# Tuning a minibinder against ribosomal protein eS24

Our target is small ribosomal subunit protein eS24 from Candidatus Bathyarchaeota.

Target sequence: MKITVISTKDNPLLGRREIDFEIQHPSTPRRVDVRKEMAAQMGVDVEKVYIVKLETKTGSHRTLGRAHIYDTVERALLVEREHIVERNKLPEEEEG

Starting binder: QTEKEKKFREIYETFKELKEVLKYRKDPEKIKKRLKKMIFYQAEEYFKENGFEFDEEDKKRFEKIFEKVFNQ

A model of the two together, with the target as the first chain:
């Protein structure tokens, strides 16, 4: 999958980057796969990346999204909304 | 003149966003204190990097903005 960055905004007060992006695909991408791809594409640890919005346009094979990429995991857990952190948990985090 | 005002505007908007984040937290007072401390250090560095001092008047203004947003 290829993530196309639409815009990037630095937020130094919160220690994060705020990214608007687009993905074209044959089927709706899973949040965990988008998270991993964003981290790989941006060259950062996946645990610093939080997908805060994913919205697929009906019949378009196109998903619009927003991500927050934090300087540290501690910053993310302090600043990011709790339900967003929960929705971004990786499957293996429950098993160790 | 207006550059320092712009930076305080950013602090105000940041506090407003964090207030919305805190609405659904179980321990908002503890987290609020941590966020205030974090934002204060980031604001101090942000001002200095942009050629502004973060003097005692600025610190009082920071506190006033925090009180305005979080004590409403």
């Amino acid at each position: 999958m290829k993530i196309t960055v639409i815009s990037t905004k630095d937020n130094p007060l919160l220690g994060r980057r705020e990214i608007d992006f687009e993905i074209q695909h044959p089927s709706t991408p899973r949040r965990v796969d988008v998270r991993k791809e964003m981290a790989a594409q941006m060259g950062v640890d996946v645990e610093k990346v939080y997908i805060v919005k994913l919205e697929t346009k009906t019949g378009s094979h196109r998903t619009l999204g927003r991500a927050h990429i934090y300087d540290t995991v501690e910053r993310a857990l302090l600043v990011e909304r709790e339900h967003i952190v929960e929705r971004n948990k990786l499957p293996e985090e429950e098993e160790g | 003149q207006t550059e320092k005002e712009k930076k305080f505007r950013e602090i105000y908007e940041t506090f407003k966003e964090l207030k919305e984040v805190l609405k659904y937290r179980k321990d908002p007072e503890k987290i609020k204190k941590r966020l205030k401390k974090m934002i204060f250090y980031q604001a101090e560095e942000y001002f200095k990097e942009n050629g502004f001092e973060f003097d005692e008047e600025d610190k009082k203004r920071f506190e006033k903005i925090f009180e305005k947003v979080f004590n409403q």

Every structure and binding effect here is a computed prediction, presumably a reasonable guess, and none is measured.

## Step 1: Positions 38, 39 and 42

We begin in the binder's second helix, with methionine 38 to tryptophan, isoleucine 39 to arginine and glutamine 42 to leucine. Met38 rests against target Arg75 and Val79, Ile39 grazes target Leu13 and Leu14, and Gln42 meets target Leu13.

From what the model says, these mutations likely diminish binding greatly, so the starting design remains our reference, the best so far. No reliable complex emerges. Added bulk, or a positive charge near target Arg75, could be responsible.

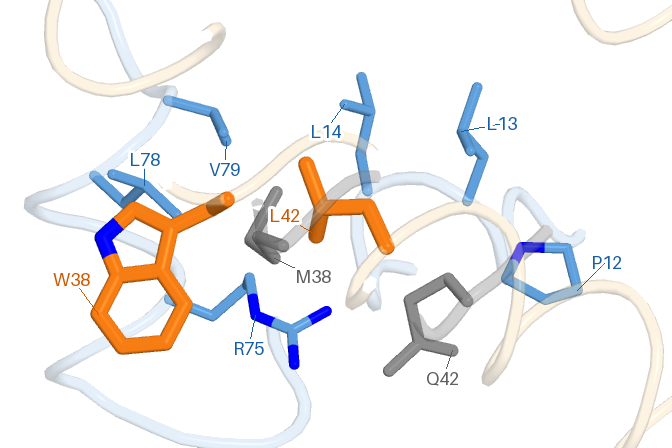
Methionine 38 to tryptophan and glutamine 42 to leucine near target Leu13, Arg75 and Val79, with old side chains gray, new ones orange and target residues blue. Only one of the repeated predictions is pictured each time, with dashes for its possible hydrogen bonds; the text counts only contacts that most of the models share.

## Step 2: Positions 21, 34 and 42

Next come valine 21 to tyrosine, arginine 34 to histidine and glutamine 42 to glutamate. Val21, in the first helix, touches target Val79 and Arg81. In the second, Arg34 leans on target Leu78 and Gln42 on target Leu13.

As a result, predicted affinity is lost. Tyr21 keeps only target Arg81, and binder Tyr46 leaves target Pro12. His34 and Glu42 retain their predecessors' contacts, and Glu42 adds a salt bridge to target Arg75, apparently too little to offset the lost nonpolar packing.

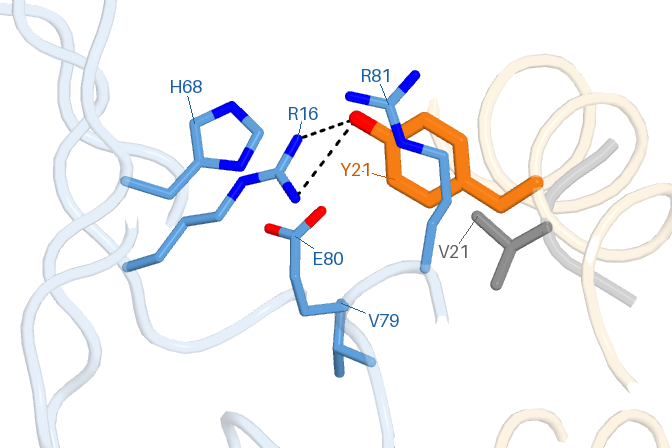
Valine 21 to tyrosine beside target Val79 and Arg81.

## Step 3: Positions 21 and 42

Now take valine 21 to isoleucine, where the binder meets target Val79 and Arg81, with glutamine 42 to glutamate, against target Leu13.

Predicted affinity for this variant goes down. Its placement is too uncertain to read contacts from. Glu42 recurs from step 2, but we cannot separate its effect from that of a larger residue 21.

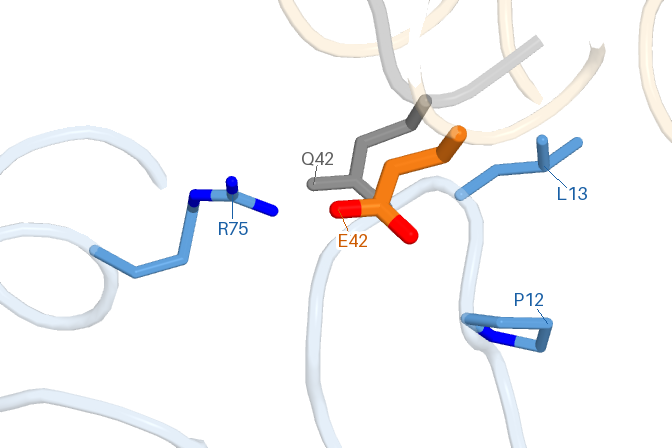
Glutamine 42 to glutamate near target Pro12, Leu13 and Arg75.

## Step 4: Positions 17, 39 and 43

Here we have glutamate 17 to glutamine, isoleucine 39 to tryptophan and alanine 43 to tryptophan. Glu17, in the first helix, forms a salt bridge with target Arg16. Ile39 and Ala43 brush target Leu13, and Ile39 also skims target Leu14.

The model suggests much weaker binding and finds no convincing arrangement. Glutamine cannot supply the salt bridge's charge, and two tryptophans may simply not fit.

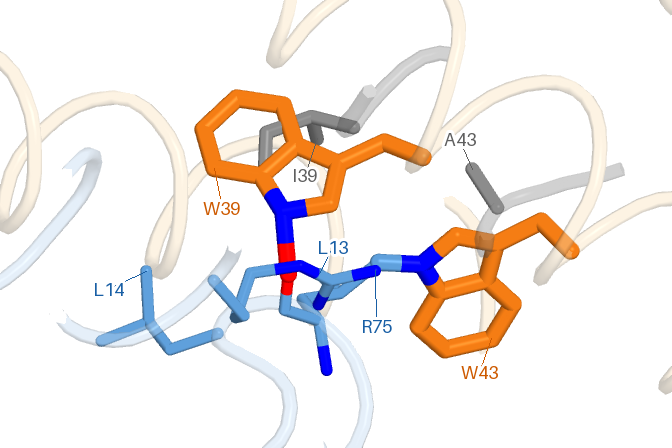
Isoleucine 39 and alanine 43 to tryptophan near target Leu13, Leu14 and Arg75.

## Step 5: Positions 24 and 35

Consider tyrosine 24 to glycine and leucine 35 to phenylalanine. Tyr24, in the loop between the helices, just reaches target Glu82. Leu35, in the second helix, sits against target Leu78 and Val79.

With this pair, a great deal of predicted affinity is gained, and both mutations enter the reference. Phe35 rests on target Leu78, while Gly24 still only grazes target Glu82. Elsewhere, binder Lys7 gains target Leu13, binder Leu18 gains target Val79, and binder Tyr46 loses target Pro12. Perhaps the ring covers the leucine better, or glycine lets the helices settle; either mutation could deserve the credit.

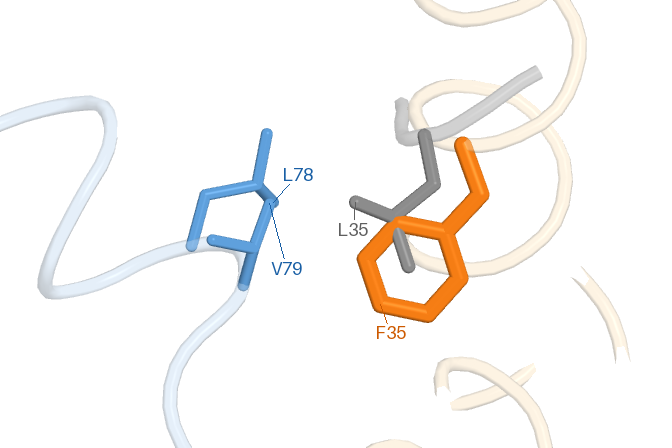
Leucine 35 to phenylalanine beside target Leu78 and Val79.

## Step 6: Positions 14 and 42

On that background come threonine 14 to alanine and glutamine 42 to asparagine. Thr14, in the first helix, contacts target Leu13 and Leu14; Gln42 now contacts target Pro12 and Leu13.

Predicted affinity stays about the same, and neither mutation is kept. Ala14 holds both leucines, suggesting the hydroxyl is dispensable. Asn42 touches target Leu13 and hydrogen-bonds to its backbone. Binder Tyr46 picks up target Pro12 and Leu13 as binder Lys7 releases the latter, possibly an even trade.

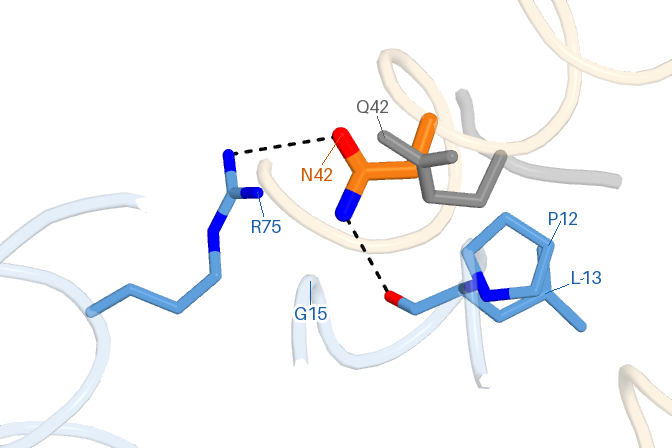
Glutamine 42 to asparagine near target Pro12, Leu13 and Gly15.

## Step 7: Positions 21 and 42

What about valine 21 to threonine with glutamine 42 to asparagine? In the reference, Val21 lies against target Val79, and Gln42 against target Pro12 and Leu13.

According to the model, this likely diminishes binding. Asn42 hydrogen-bonds to the backbone of both its neighbors, but Thr21 hardly reaches target Val79 or Arg81. Since step 6 tolerates Asn42, suspicion falls on threonine, which puts a hydroxyl where valine offers a methyl.

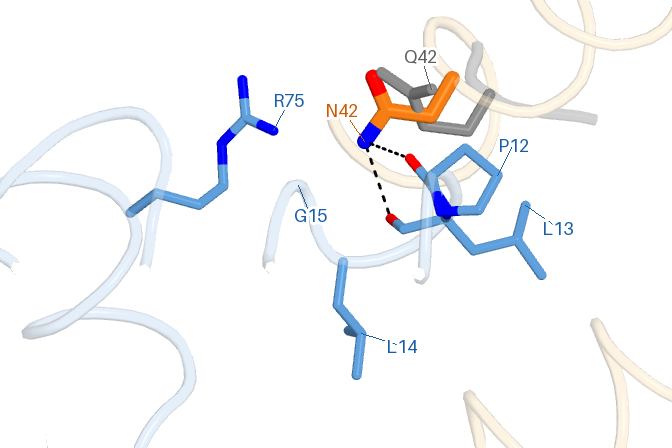
Glutamine 42 to asparagine alongside target Pro12, Leu13 and Leu14.

## Step 8: Positions 10, 18 and 34

This step combines glutamate 10 to isoleucine, leucine 18 to aspartate and arginine 34 to tyrosine. From the first helix, Glu10 touches target Leu13, and Leu18 spans target Leu14 and Val79. Arg34 meets target Leu78.

Much of the expected affinity is lost, with no trustworthy complex to inspect. Aspartate is the natural suspect, because burying a charge between hydrophobic side chains is costly, though it is not tested alone.

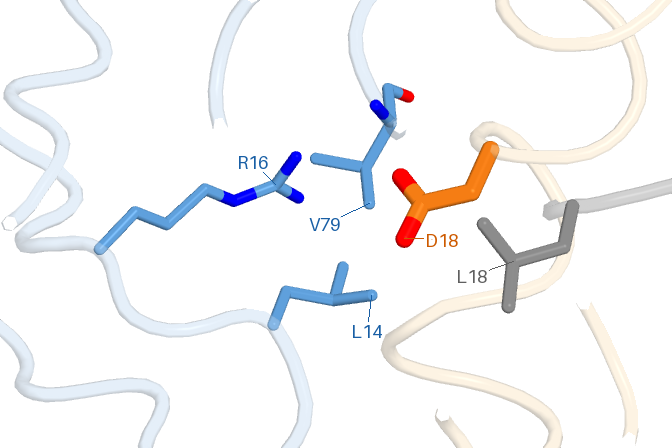
Leucine 18 to aspartate, overlaid on the reference's pose, near target Leu14, Arg16 and Val79.

## Step 9: Positions 19, 33 and 52

Now we have lysine 19 to arginine in the first helix, lysine 33 to glutamate in the second, and phenylalanine 52 to isoleucine in a loop. None of the original residues touches the target consistently.

Predicted affinity goes up, and all three mutations join the reference. The replacements make no lasting target contact either, so their contacts do not explain the gain.

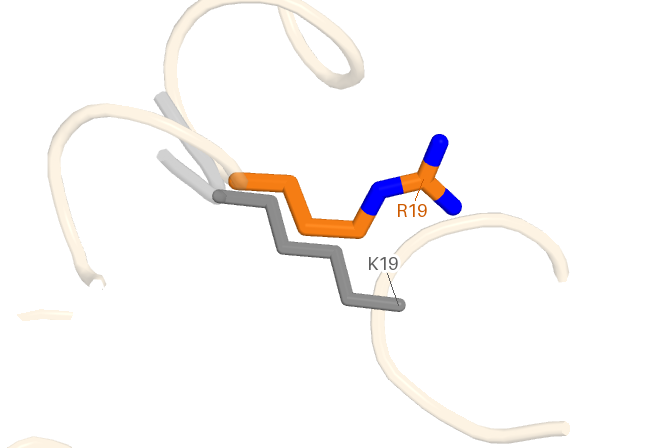
Lysine 19 to arginine, with no target residue near enough to draw.

## Step 10: Positions 21, 34 and 42

We turn to valine 21 to threonine, arginine 34 to isoleucine and glutamine 42 to asparagine. Val21 contacts target Val79, and Gln42 target Leu13. In this reference, Arg34 both leans on target Leu78 and forms a salt bridge with target Glu74.

The model points to weaker binding. Thr21 shifts to target Arg81, Ile34 keeps the leucine but loses the bridge, and binder Arg25 lets go of target Leu77 and Glu82. Those losses plausibly outweigh Asn42's hydrogen bond to the backbone of target Leu13.

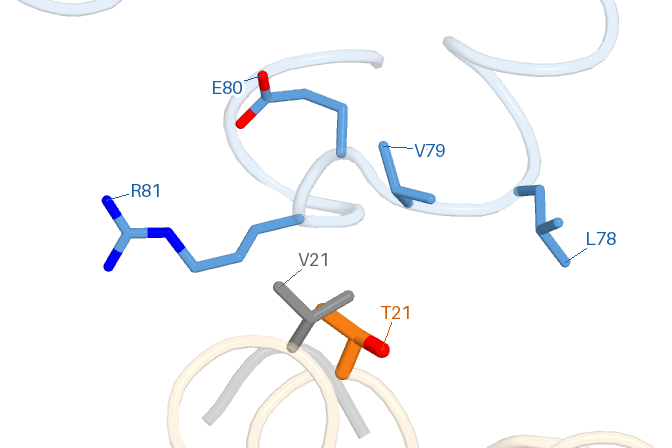
Valine 21 to threonine near target Val79 and Arg81.

## Step 11: Positions 21, 42 and 49

Valine 21 to threonine and glutamine 42 to asparagine now accompany glutamate 49 to alanine. Val21 and Gln42 touch target Val79 and Leu13 respectively; Glu49, in the second helix, has no regular target partner.

As a result, predicted affinity is largely lost. Thr21 again trades target Val79 for Arg81. Yet Asn42 hydrogen-bonds to the target backbone at Pro12 and Leu13, binder Ile11 gains target Leu13, and binder Met38 gains target Leu78. The contacts leave the size of this drop unexplained.

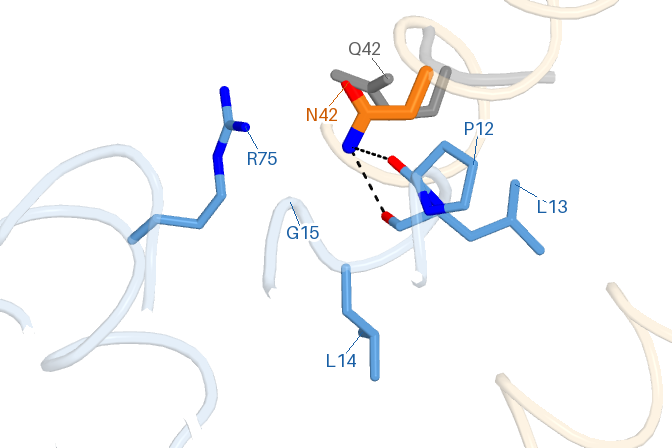
Glutamine 42 to asparagine near target Pro12, Leu13 and Arg75.

## Step 12: Positions 7, 25 and 43

Next are lysine 7 to tyrosine, arginine 25 to histidine and alanine 43 to methionine. Lys7, in the first helix, rests on target Leu13, which Ala43 grazes. From the loop, Arg25 hydrogen-bonds to the target backbone at Leu77 and Leu78 and forms a salt bridge with target Glu82.

Computed affinity goes down. Tyr7 keeps target Leu13, but binder Glu10 loses it, and His25 and Met43 find no stable partner. Histidine, shorter and mostly neutral, probably cannot replace arginine's reach and charge.

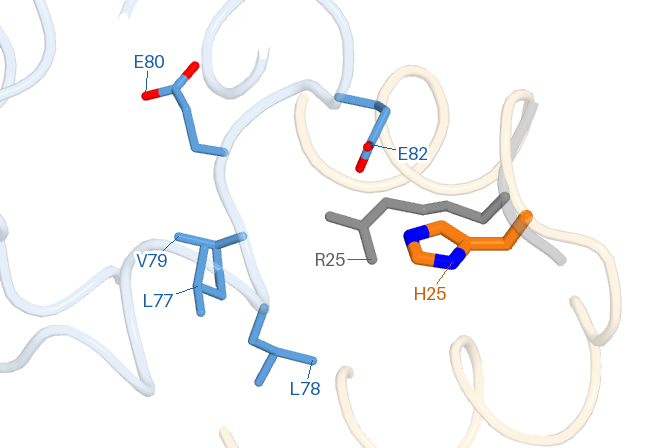
Arginine 25 to histidine near target Leu77, Leu78 and Glu82.

## Step 13: Positions 17, 18 and 21

Along the first helix, we see glutamate 17 to leucine, leucine 18 to alanine and valine 21 to asparagine. Glu17 pairs with target Arg16, Leu18 touches target Leu14, and both Leu18 and Val21 meet target Val79.

From what the model says, binding likely suffers badly, and the binder cannot be placed reliably. Removing a charge partner and nonpolar bulk together presumably strips this helix of its grip.

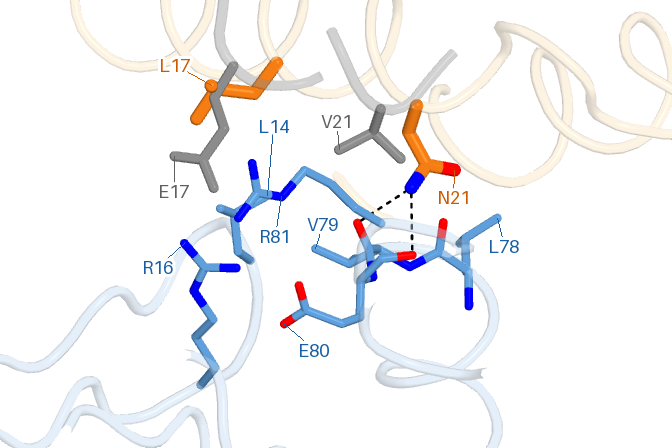
Valine 21 to asparagine and glutamate 17 to leucine near target Arg16 and Val79.

## Step 14: Positions 2 and 21

Here threonine 2 to serine accompanies valine 21 to threonine. Thr2, at the start of the first helix, has no persistent target contact; Val21 sits against target Val79.

With these mutations, modelled affinity is lost. Ser2 stays off the interface, while Thr21 moves to target Arg81. This comes close to testing Thr21 alone, and suggests that target Val79 prefers a nonpolar neighbor.

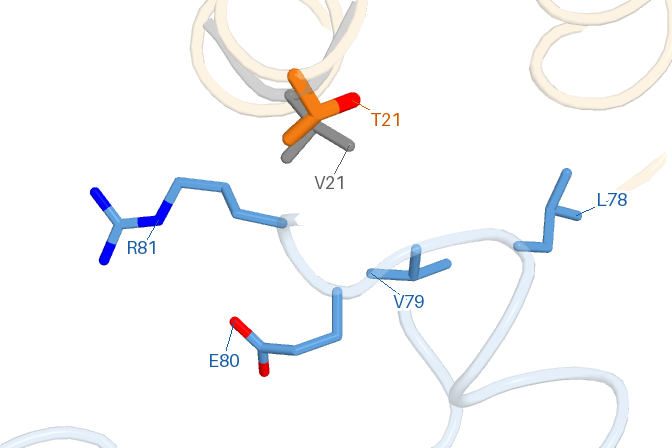
Valine 21 to threonine beside target Leu78, Val79 and Arg81.

## Step 15: Positions 7, 18 and 35

Now consider lysine 7 to asparagine, leucine 18 to phenylalanine and phenylalanine 35 to tryptophan. Lys7 contacts target Leu13, Leu18 spans target Leu14 and Val79, and Phe35 covers target Leu78.

Predicted affinity falls steeply, and the bound arrangement is uncertain. The larger rings may overcrowd the interface, although losing the lysine could also matter.

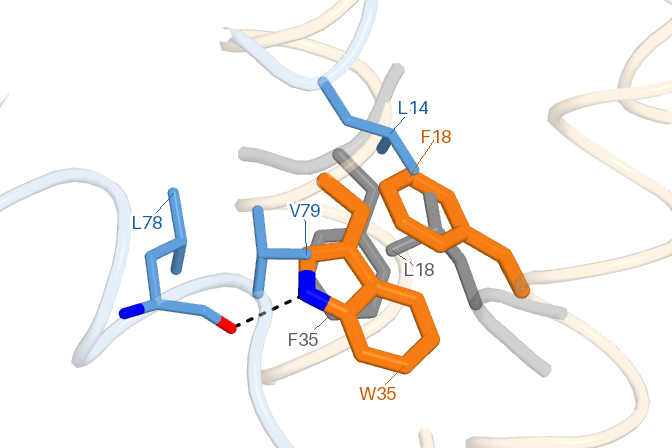
Phenylalanine 35 to tryptophan and leucine 18 to phenylalanine near target Leu14, Leu78 and Val79.

## Step 16: Positions 21, 30 and 42

This step brings valine 21 to threonine, lysine 30 to arginine and glutamine 42 to asparagine. Val21 meets target Val79 and Gln42 meets target Leu13, while Lys30, in the second helix, holds no target residue.

The model expects far weaker binding. Thr21 turns to target Arg81, Arg30 remains unengaged, and Asn42 hydrogen-bonds to the backbone of target Leu13. Binder Ile11 and Met38 gain target Leu13 and Leu78 respectively. Leaving target Val79 probably contributes, but the severity is unexplained.

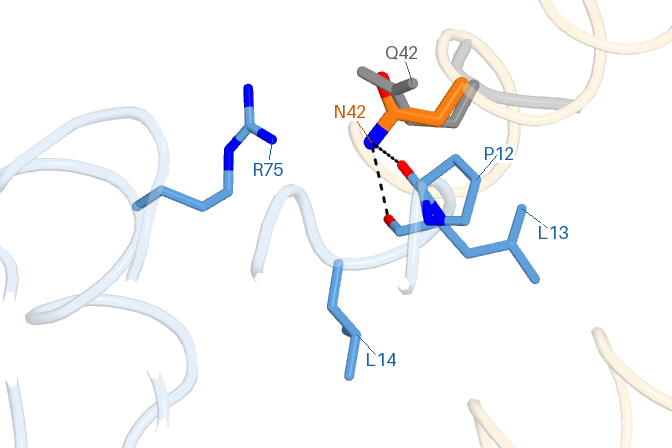
Glutamine 42 to asparagine near target Pro12, Leu13 and Leu14.

## What this target wants

The best design is the reference from step 9, predicted to bind far better than the start, with a confidently modelled interface. It carries tyrosine 24 to glycine, leucine 35 to phenylalanine, lysine 19 to arginine, lysine 33 to glutamate and phenylalanine 52 to isoleucine.

Final binder: QTEKEKKFREIYETFKELREVLKGRKDPEKIKERFKKMIFYQAEEYFKENGIEFDEEDKKRFEKIFEKVFNQ

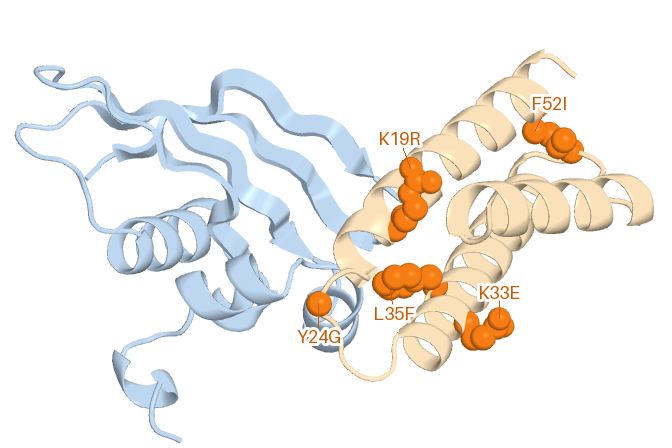
The final complex, with the target pale blue, the binder pale orange and side chains that differ from the start as orange spheres.

The predictions favor covering two hydrophobic target patches, Leu13 with Leu14 and Leu78 with Val79. On the binder, that means a medium aliphatic Leu18 spanning both, with a small nonpolar Val21, a flexible Met38 and an aromatic Phe35 on the second, the last favored in company with Gly24. Binder Lys7, Glu10, Thr14, Ile39 and Gln42 surround target Leu13.

Around these patches, the favored design matches charges: binder Glu17 with target Arg16, binder Arg34 with target Glu74, and binder Arg25 with target Glu82, along with hydrogen bonds to the nearby backbone.

Because the mutations come in groups, the warnings are inferences. The predictions disfavor polar residues at binder positions 18 and 21, tryptophans crowded into the second helix, and removal of those charge partners. And an extra hydrogen bond or salt bridge from binder position 42 does not appear to repay losing the contact between binder position 21 and target Val79.